Substitutions in an antibody Fv against a Herbaspirillum DUF3297 family protein

The target was a DUF3297 family protein from Herbaspirillum: MNDTAQRPSFPDRLSVDPRSPHYVAAVFEFDVGIKLNGKEFNNVGEYCISEGWIKIPAGRALDRKGNPMMTKLKGQVEPFYR

The starting Fv, numbered sequentially along each chain, was: VH: QVQLQESGPGLVKPSETLSLTCTVSGGSITEPGFYFGWIRQPPGKGLEWIGSIYYGGHKSYNPSLKSRVTISVDTSKNQFSLKMNSMTAADTAVYYCARLMEGPYPSGDDDDDDDRDYWGQGTLVTVSS VL: QSALTQPPSVSGAPGQRVAISCTGSSADIGYGGNVHWYQQLPRTAPKLLIYGNDNRPSGVPDRFSGSQSGTSASLVITGLQPEDEADYFCQSYYMFSRRTVFGTGTKVTVL

Predicted starting complex, target first:
Amino acid sequence: MNDTAQRPSFPDRLSVDPRSPHYVAAVFEFDVGIKLNGKEFNNVGEYCISEGWIKIPAGRALDRKGNPMMTKLKGQVEPFYR
Amino acid sequence: QVQLQESGPGLVKPSETLSLTCTVSGGSITEPGFYFGWIRQPPGKGLEWIGSIYYGGHKSYNPSLKSRVTISVDTSKNQFSLKMNSMTAADTAVYYCARLMEGPYPSGDDDDDDDRDYWGQGTLVTVSS
Amino acid sequence: QSALTQPPSVSGAPGQRVAISCTGSSADIGYGGNVHWYQQLPRTAPKLLIYGNDNRPSGVPDRFSGSQSGTSASLVITGLQPEDEADYFCQSYYMFSRRTVFGTGTKVTVL
Repeated sequence: MNDTAQRPSFPDRLSVDPRSPHYVAAVFEFDVGIKLNGKEFNNVGEYCISEGWIKIPAGRALDRKGNPMMTKLKGQVEPFYR
Repeated sequence: QVQLQESGPGLVKPSETLSLTCTVSGGSITEPGFYFGWIRQPPGKGLEWIGSIYYGGHKSYNPSLKSRVTISVDTSKNQFSLKMNSMTAADTAVYYCARLMEGPYPSGDDDDDDDRDYWGQGTLVTVSS
Repeated sequence: QSALTQPPSVSGAPGQRVAISCTGSSADIGYGGNVHWYQQLPRTAPKLLIYGNDNRPSGVPDRFSGSQSGTSASLVITGLQPEDEADYFCQSYYMFSRRTVFGTGTKVTVL
């Protein structure tokens, strides 16, 4: 029953990638949403509140390792628990 | 090449626990860029997501079912399983296991099947006394 | 969790264009979207037709296309063929929260 667990504070920077140094597993035990300038985005891979950005895929482009290229969208970042 | 197959009982009594296992062959259940889920379909109706196992071992569940569902993984057998407590007639459905696309684009290494899903054939589970 | 809304049915003659809408709230689809589409032939498992709003997996004909805007998505079938008669489901996947929701399904009838 996850509704009895404490909801951790959102870190300043958070990634969905378990290999990232910005991955915090405890946050992902809960249903998390990300707003940028009041609009909720679906395919966010990473955010940073203090620097004011989210990373989303840059269309179909791939980097040199075959991963989706990511682009930063600047704005006011607000993570929240649903 | 990747194949999924559901196994488990086709008949469950009301209030009992459903237990299903999905066996994955031709691929690993620990691949990034995909997730493995349980989806059900009542006869003549639409698809309902039950829950999934994600790369790195994380699990997510349909909020409407979360209180009575547990998904587990046995990586040594390349299997993942579903337990659903307190079954009722409303839970009668075809139950599928599937390997599903995680993001809008695949990630990671070259793989011929990185832009494709795979589903089991489905197993009918009837809840009846 | 509510299902994404799709029309119950659409129909078209062979060669025509049909479009299937998929609508939800910002909590269901969100900006940017990550909407997948599945074709389900009778008595078979669903098969991925479109992923990530507008990408076709290998082997899917280019007469199938997807798009996404706001909290809605659309599947378009051009050059409708008799074998396209099937049920079609949209699915939204939230990458950050790992939440999945399917649409109510649309039956496509080829006249």

All structures and effects on binding described here came from computation, and none was measured.

The first variant was light G30A, at a CDR-L1 glycine that grazed target Glu40 and Asn42. The target was predicted to be bound less well than by the template, the best design so far. The alanine found no stable contact, and light Ile29, Tyr31 and Tyr93 lost backbone hydrogen bonds to those target residues. The loop may have needed glycine's conformational freedom.

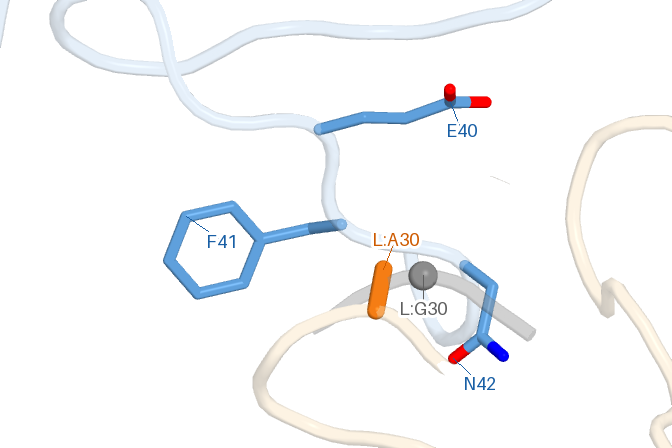
Light G30A near target Glu40, Phe41 and Asn42, with the old side chain gray, the new one orange and target residues blue. Only one of the repeated predictions is pictured each time, with dashes for its possible hydrogen bonds; some don't hold up in repeat predictions, and the text doesn't count them.

Heavy P104L + P106R changed CDR-H3, where Pro104 lay against target Asn43 and Pro57, and Pro106 skimmed target Leu62, Gly66 and Pro68. Predicted binding improved, and this variant became the template. Heavy Leu104 packed against target Pro57 and Met70, while heavy Arg106 rested on target Gly66 and hydrogen-bonded through its backbone to target Asn67. Longer side chains and a freer backbone may both have helped, but neither substitution was tested alone.

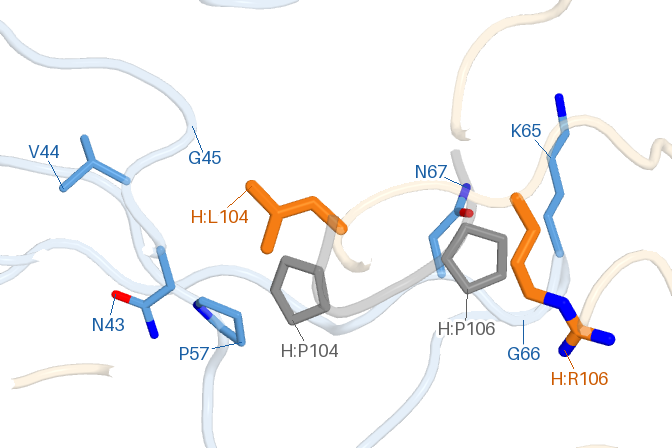
Heavy P104L + P106R near target Asn43, Pro57, Gly66 and Asn67, with the old binder overlaid on the new pose.

Light G32D replaced a glycine whose backbone hydrogen-bonded to target Asn43. The expected effect was much weaker binding. The aspartate added packing on target Phe41 and Asn42 and bonds to the target backbone, but light Gly33 and Ser92 lost hydrogen bonds to target Asn42, as did light Tyr94 to target Glu40. The new side chain probably disrupted the surrounding network.

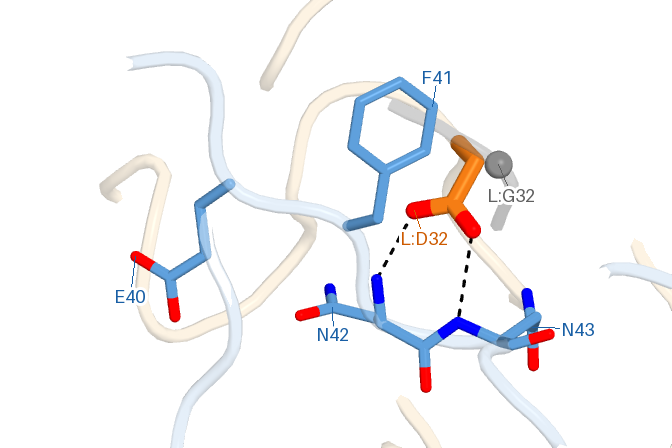
Light G32D beside target Glu40, Phe41, Asn42 and Asn43.

Next came heavy L104I + light Y31A. The leucine touched target Pro57 and Met70; the tyrosine packed on target Lys39 and Phe41 and paired its backbone with target Glu40. The pair made the modelled Fv far less sticky toward the target. No reliable pose emerged, so contacts could not explain the result or apportion it between the substitutions.

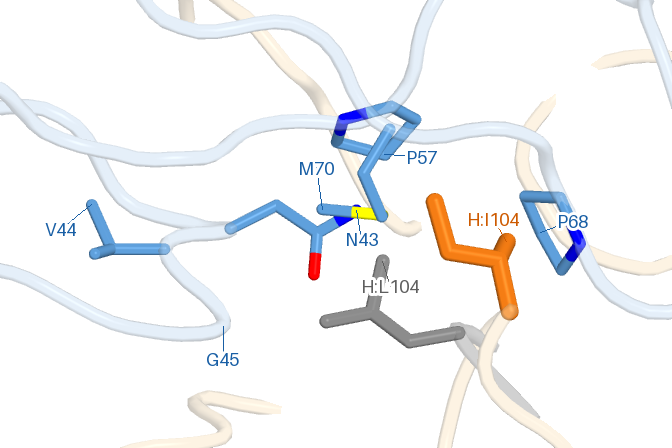
Heavy L104I near target Asn43, Pro57, Pro68 and Met70.

Light Y31K changed only that tyrosine, which lay across target Lys39 and Phe41. The target was predicted to be held less well than by the template. The pose shifted, the lysine merely brushed target Asn43, and heavy Leu104 left target Pro57. A flexible, charged chain was presumably a poor stand-in for the aromatic ring.

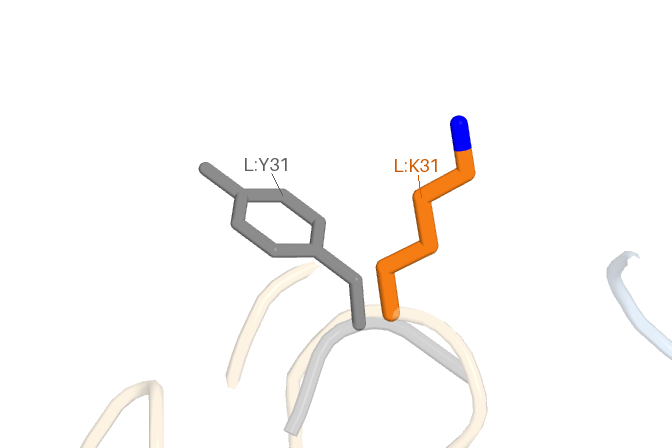
Light Y31K, with the old binder overlaid on the new pose and no target residue close enough to draw.

Heavy Y55S + light Y31P removed the CDR-H2 ring resting on target Pro18 and the CDR-L1 ring on target Lys39 and Phe41. Computed binding was severely impaired. The pose moved, and neither new residue kept a stable contact. Lost aromatic packing was a likely cause, and proline also lacks a backbone NH for hydrogen bonding.

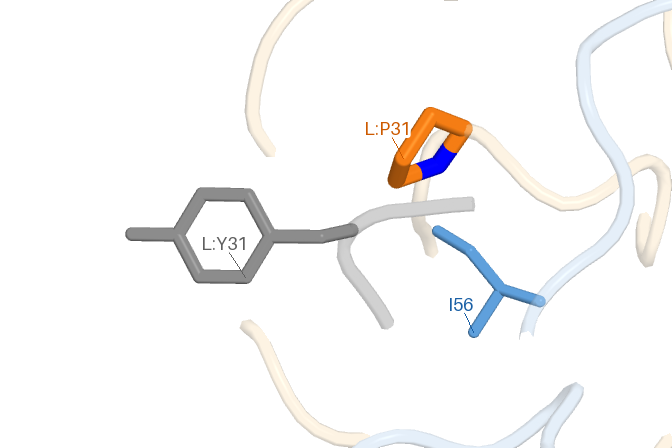
Light Y31P near target Ile56, with the old binder overlaid on the new pose.

Light N55Q lengthened a CDR-L2 side chain that only grazed target Arg60. The predicted effect was stronger binding, and the variant became the template. The glutamine hydrogen-bonded to the backbone of target Arg60 and packed against target Leu62. One extra methylene apparently brought the amide within reach of this loop.

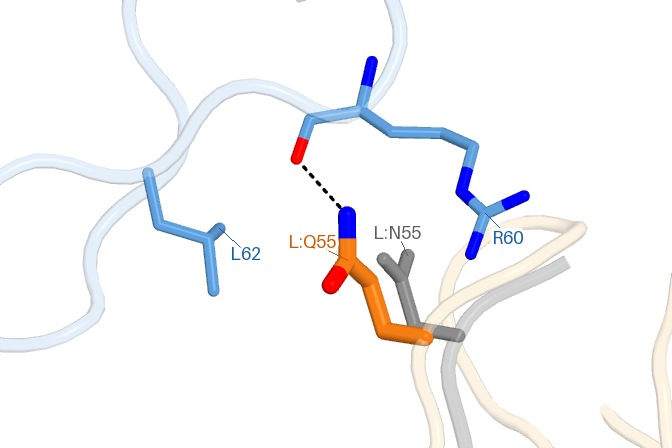
Light N55Q beside target Arg60 and Leu62.

In light N34Y + M95L, the original asparagine lightly touched target Asn42 and Asn43, while the methionine packed on target Val16 and Asn43 and paired its backbone with target Asn42. The pair left the Fv much less sticky in the prediction. Light Tyr34 reached target Asn43 and Pro57, but light Leu95 missed target Val16, and light Gln55 lost its bond to target Arg60. The added ring may have crowded the interface.

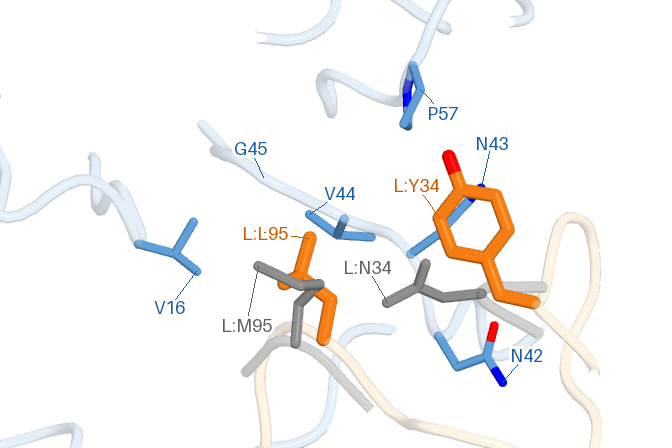
Light N34Y + M95L near target Val16, Asn42, Asn43 and Pro57.

Heavy Y55L + light S97D replaced the tyrosine on target Pro18 and a serine whose backbone paired with target Val32. The target was expected to be bound far less well than by the template. The leucine still touched target Pro18. The aspartate formed a salt bridge with target Arg82 but sat close to target Asp31 and lacked the backbone pairing. Charge repulsion plausibly contributed, although neither substitution was isolated.

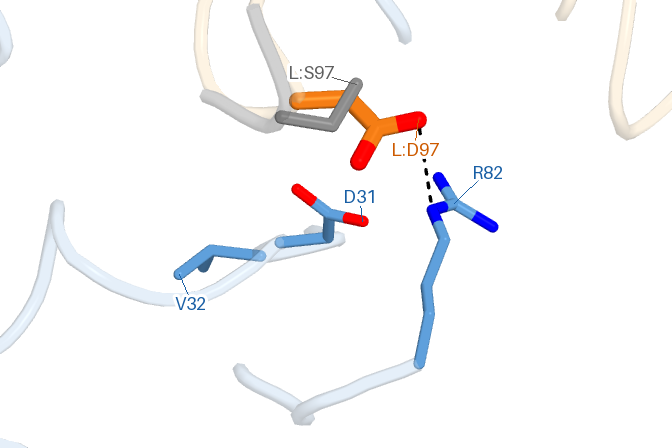
Light S97D beside target Asp31, Val32 and Arg82.

Light G32D was then tried on the current template, where the glycine skimmed target Phe41, Asn42 and Asn43. Predicted binding was heavily impaired. The aspartate packed and hydrogen-bonded along this stretch, but the pose shifted, pulling heavy Tyr55 off target Pro18 and heavy His58 off target Ala25. As before, local gains seemed to cost contacts elsewhere.

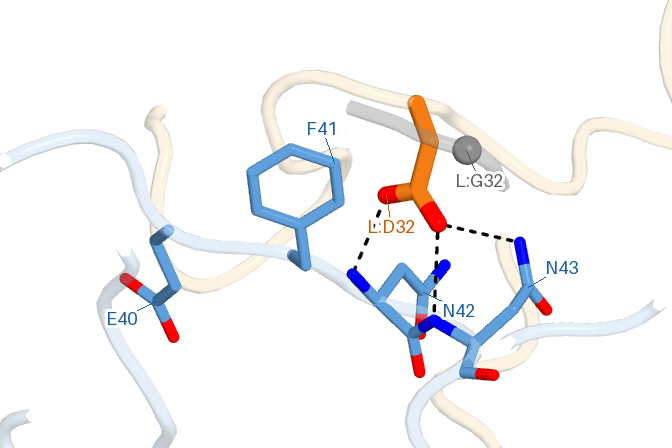
Light G32D among target Glu40, Phe41, Asn42 and Asn43.

Heavy S107R + light Y31V changed a serine whose backbone bonded to target Arg19, together with the tyrosine on target Lys39 and Phe41. The computed effect was much weaker binding. The arginine found no lasting partner, the valine only brushed target Asn42 and Asn43, and light Ile29 and Gly33 lost bonds to target Asn42. Losing the ring probably mattered, in line with the other substitutions at light position 31.

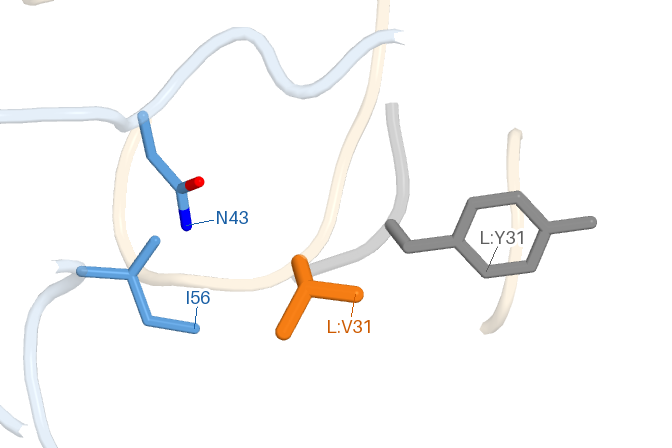
Light Y31V near target Asn43 and Ile56, with the old binder overlaid on the new pose.

Light N34D + S97T altered the asparagine at the edge of target Asn42 and Asn43 and the serine paired with target Val32. Together they rendered the modelled Fv far less sticky. The aspartate made little contact, the threonine packed on target Val32 without the backbone bond, and heavy Arg106 lost target Gly66 and Asn67. Threonine's branching may have disturbed the pairing, though the added charge could also have contributed.

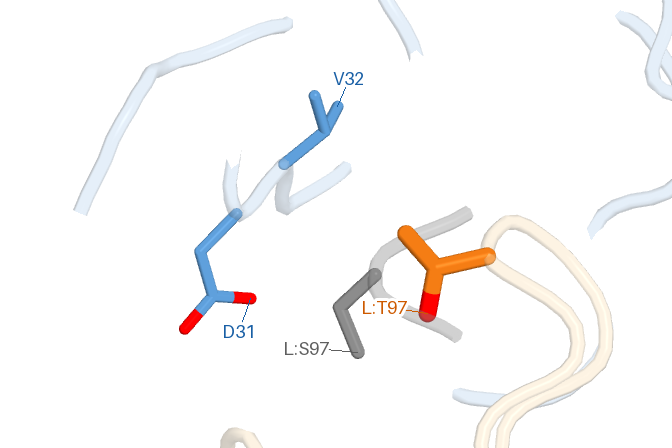
Light S97T beside target Asp31 and Val32.

Light M95L was next tested alone, replacing the methionine against target Val16 and Asn43. The target was predicted to be bound less well than by the template. Leucine kept the contact with target Asn43 and the backbone bond to target Asn42 but again missed target Val16. Methionine's longer, unbranched chain probably spanned this surface better.

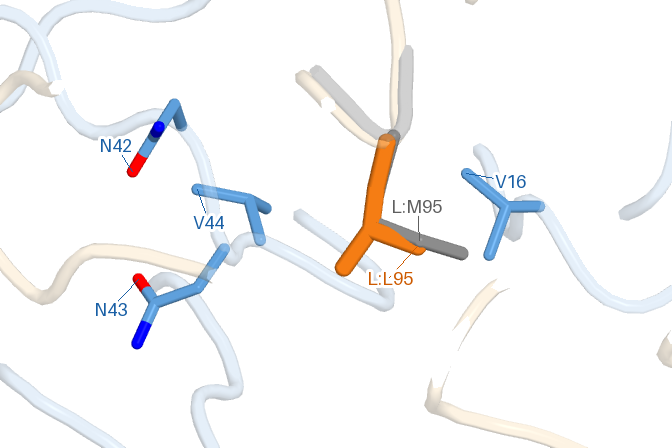
Light M95L near target Val16, Asn42, Asn43 and Val44.

Heavy G103Y put a ring on a CDR-H3 glycine that had no persistent target contact. Modelled binding was greatly impaired. The tyrosine packed on target Pro57 and Pro68, but heavy Arg106 lost target Gly66 and Asn67, and light Asp28 lost its bond to target Asn42. The glycine may have allowed the loop shape that positioned its neighbors.

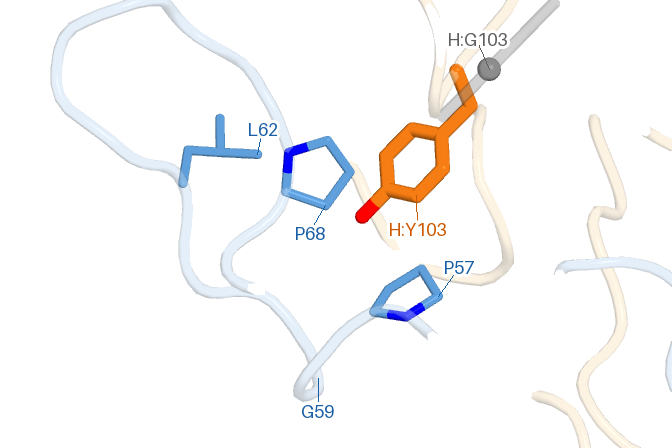
Heavy G103Y near target Pro57, Gly59, Leu62 and Pro68.

Heavy G108I + light I29V changed a glycine that grazed target Arg19 and an isoleucine whose backbone bonded to target Asn42. The expected effect was much weaker binding. Heavy Ile108 reached target Leu62, but light Val29 lacked the bond, and heavy Arg106 again left target Gly66 and Asn67. Either substitution could have reshaped its loop.

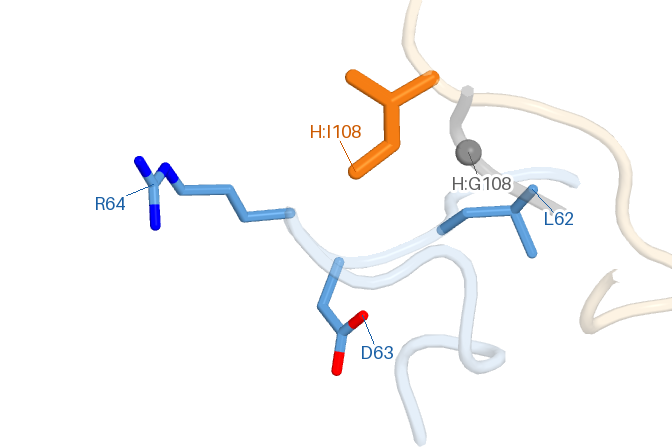
Heavy G108I near target Leu62, Asp63 and Arg64, with the old binder overlaid on the new pose.

The best design carried heavy P104L + P106R and light N55Q. It was predicted to bind far better than the starting Fv, with moderate confidence in the interface. Its sequence was: VH: QVQLQESGPGLVKPSETLSLTCTVSGGSITEPGFYFGWIRQPPGKGLEWIGSIYYGGHKSYNPSLKSRVTISVDTSKNQFSLKMNSMTAADTAVYYCARLMEGLYRSGDDDDDDDRDYWGQGTLVTVSS VL: QSALTQPPSVSGAPGQRVAISCTGSSADIGYGGNVHWYQQLPRTAPKLLIYGNDQRPSGVPDRFSGSQSGTSASLVITGLQPEDEADYFCQSYYMFSRRTVFGTGTKVTVL

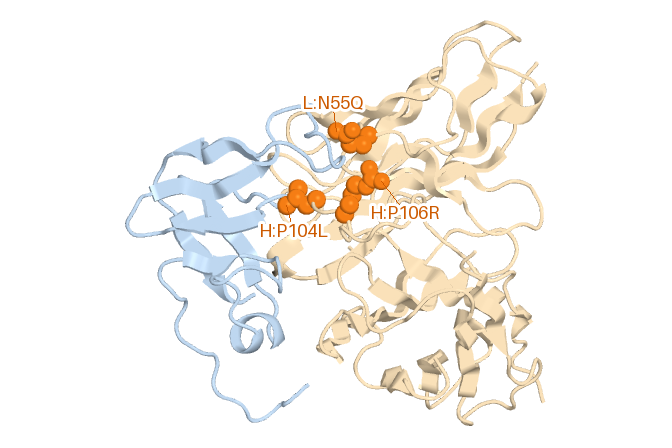
The final complex, with the target pale blue, the binder pale orange and side chains differing from the start as orange spheres.

Overall, the predictions favored a light chain that hydrogen-bonded, largely through its backbone, to target Glu40 through Asn43. They preferred glycines at light 30 and 32, aromatic Tyr31 against target Lys39 and Phe41, and a long, flexible light Met95 reaching target Val16. Light Phe96 sat among hydrophobic target residues including Leu14, Phe28, Val32 and Ile34, light Tyr94 bonded to target Glu40 and Arg82, and light Arg99 formed a salt bridge with target Asp31, though these binder positions were never varied.

Toward target Pro57 through Asn67, the predictions favored hydrophobic heavy Leu104 together with heavy Arg106, and the longer amide of light Gln55. More tentatively, they supported keeping heavy Tyr55 on target Pro18 and a small, neutral light Ser97 beside target Asp31. They argued against removing the light Tyr31 ring and against enlarging the loop glycines tested, even where a larger side chain made new contacts of its own.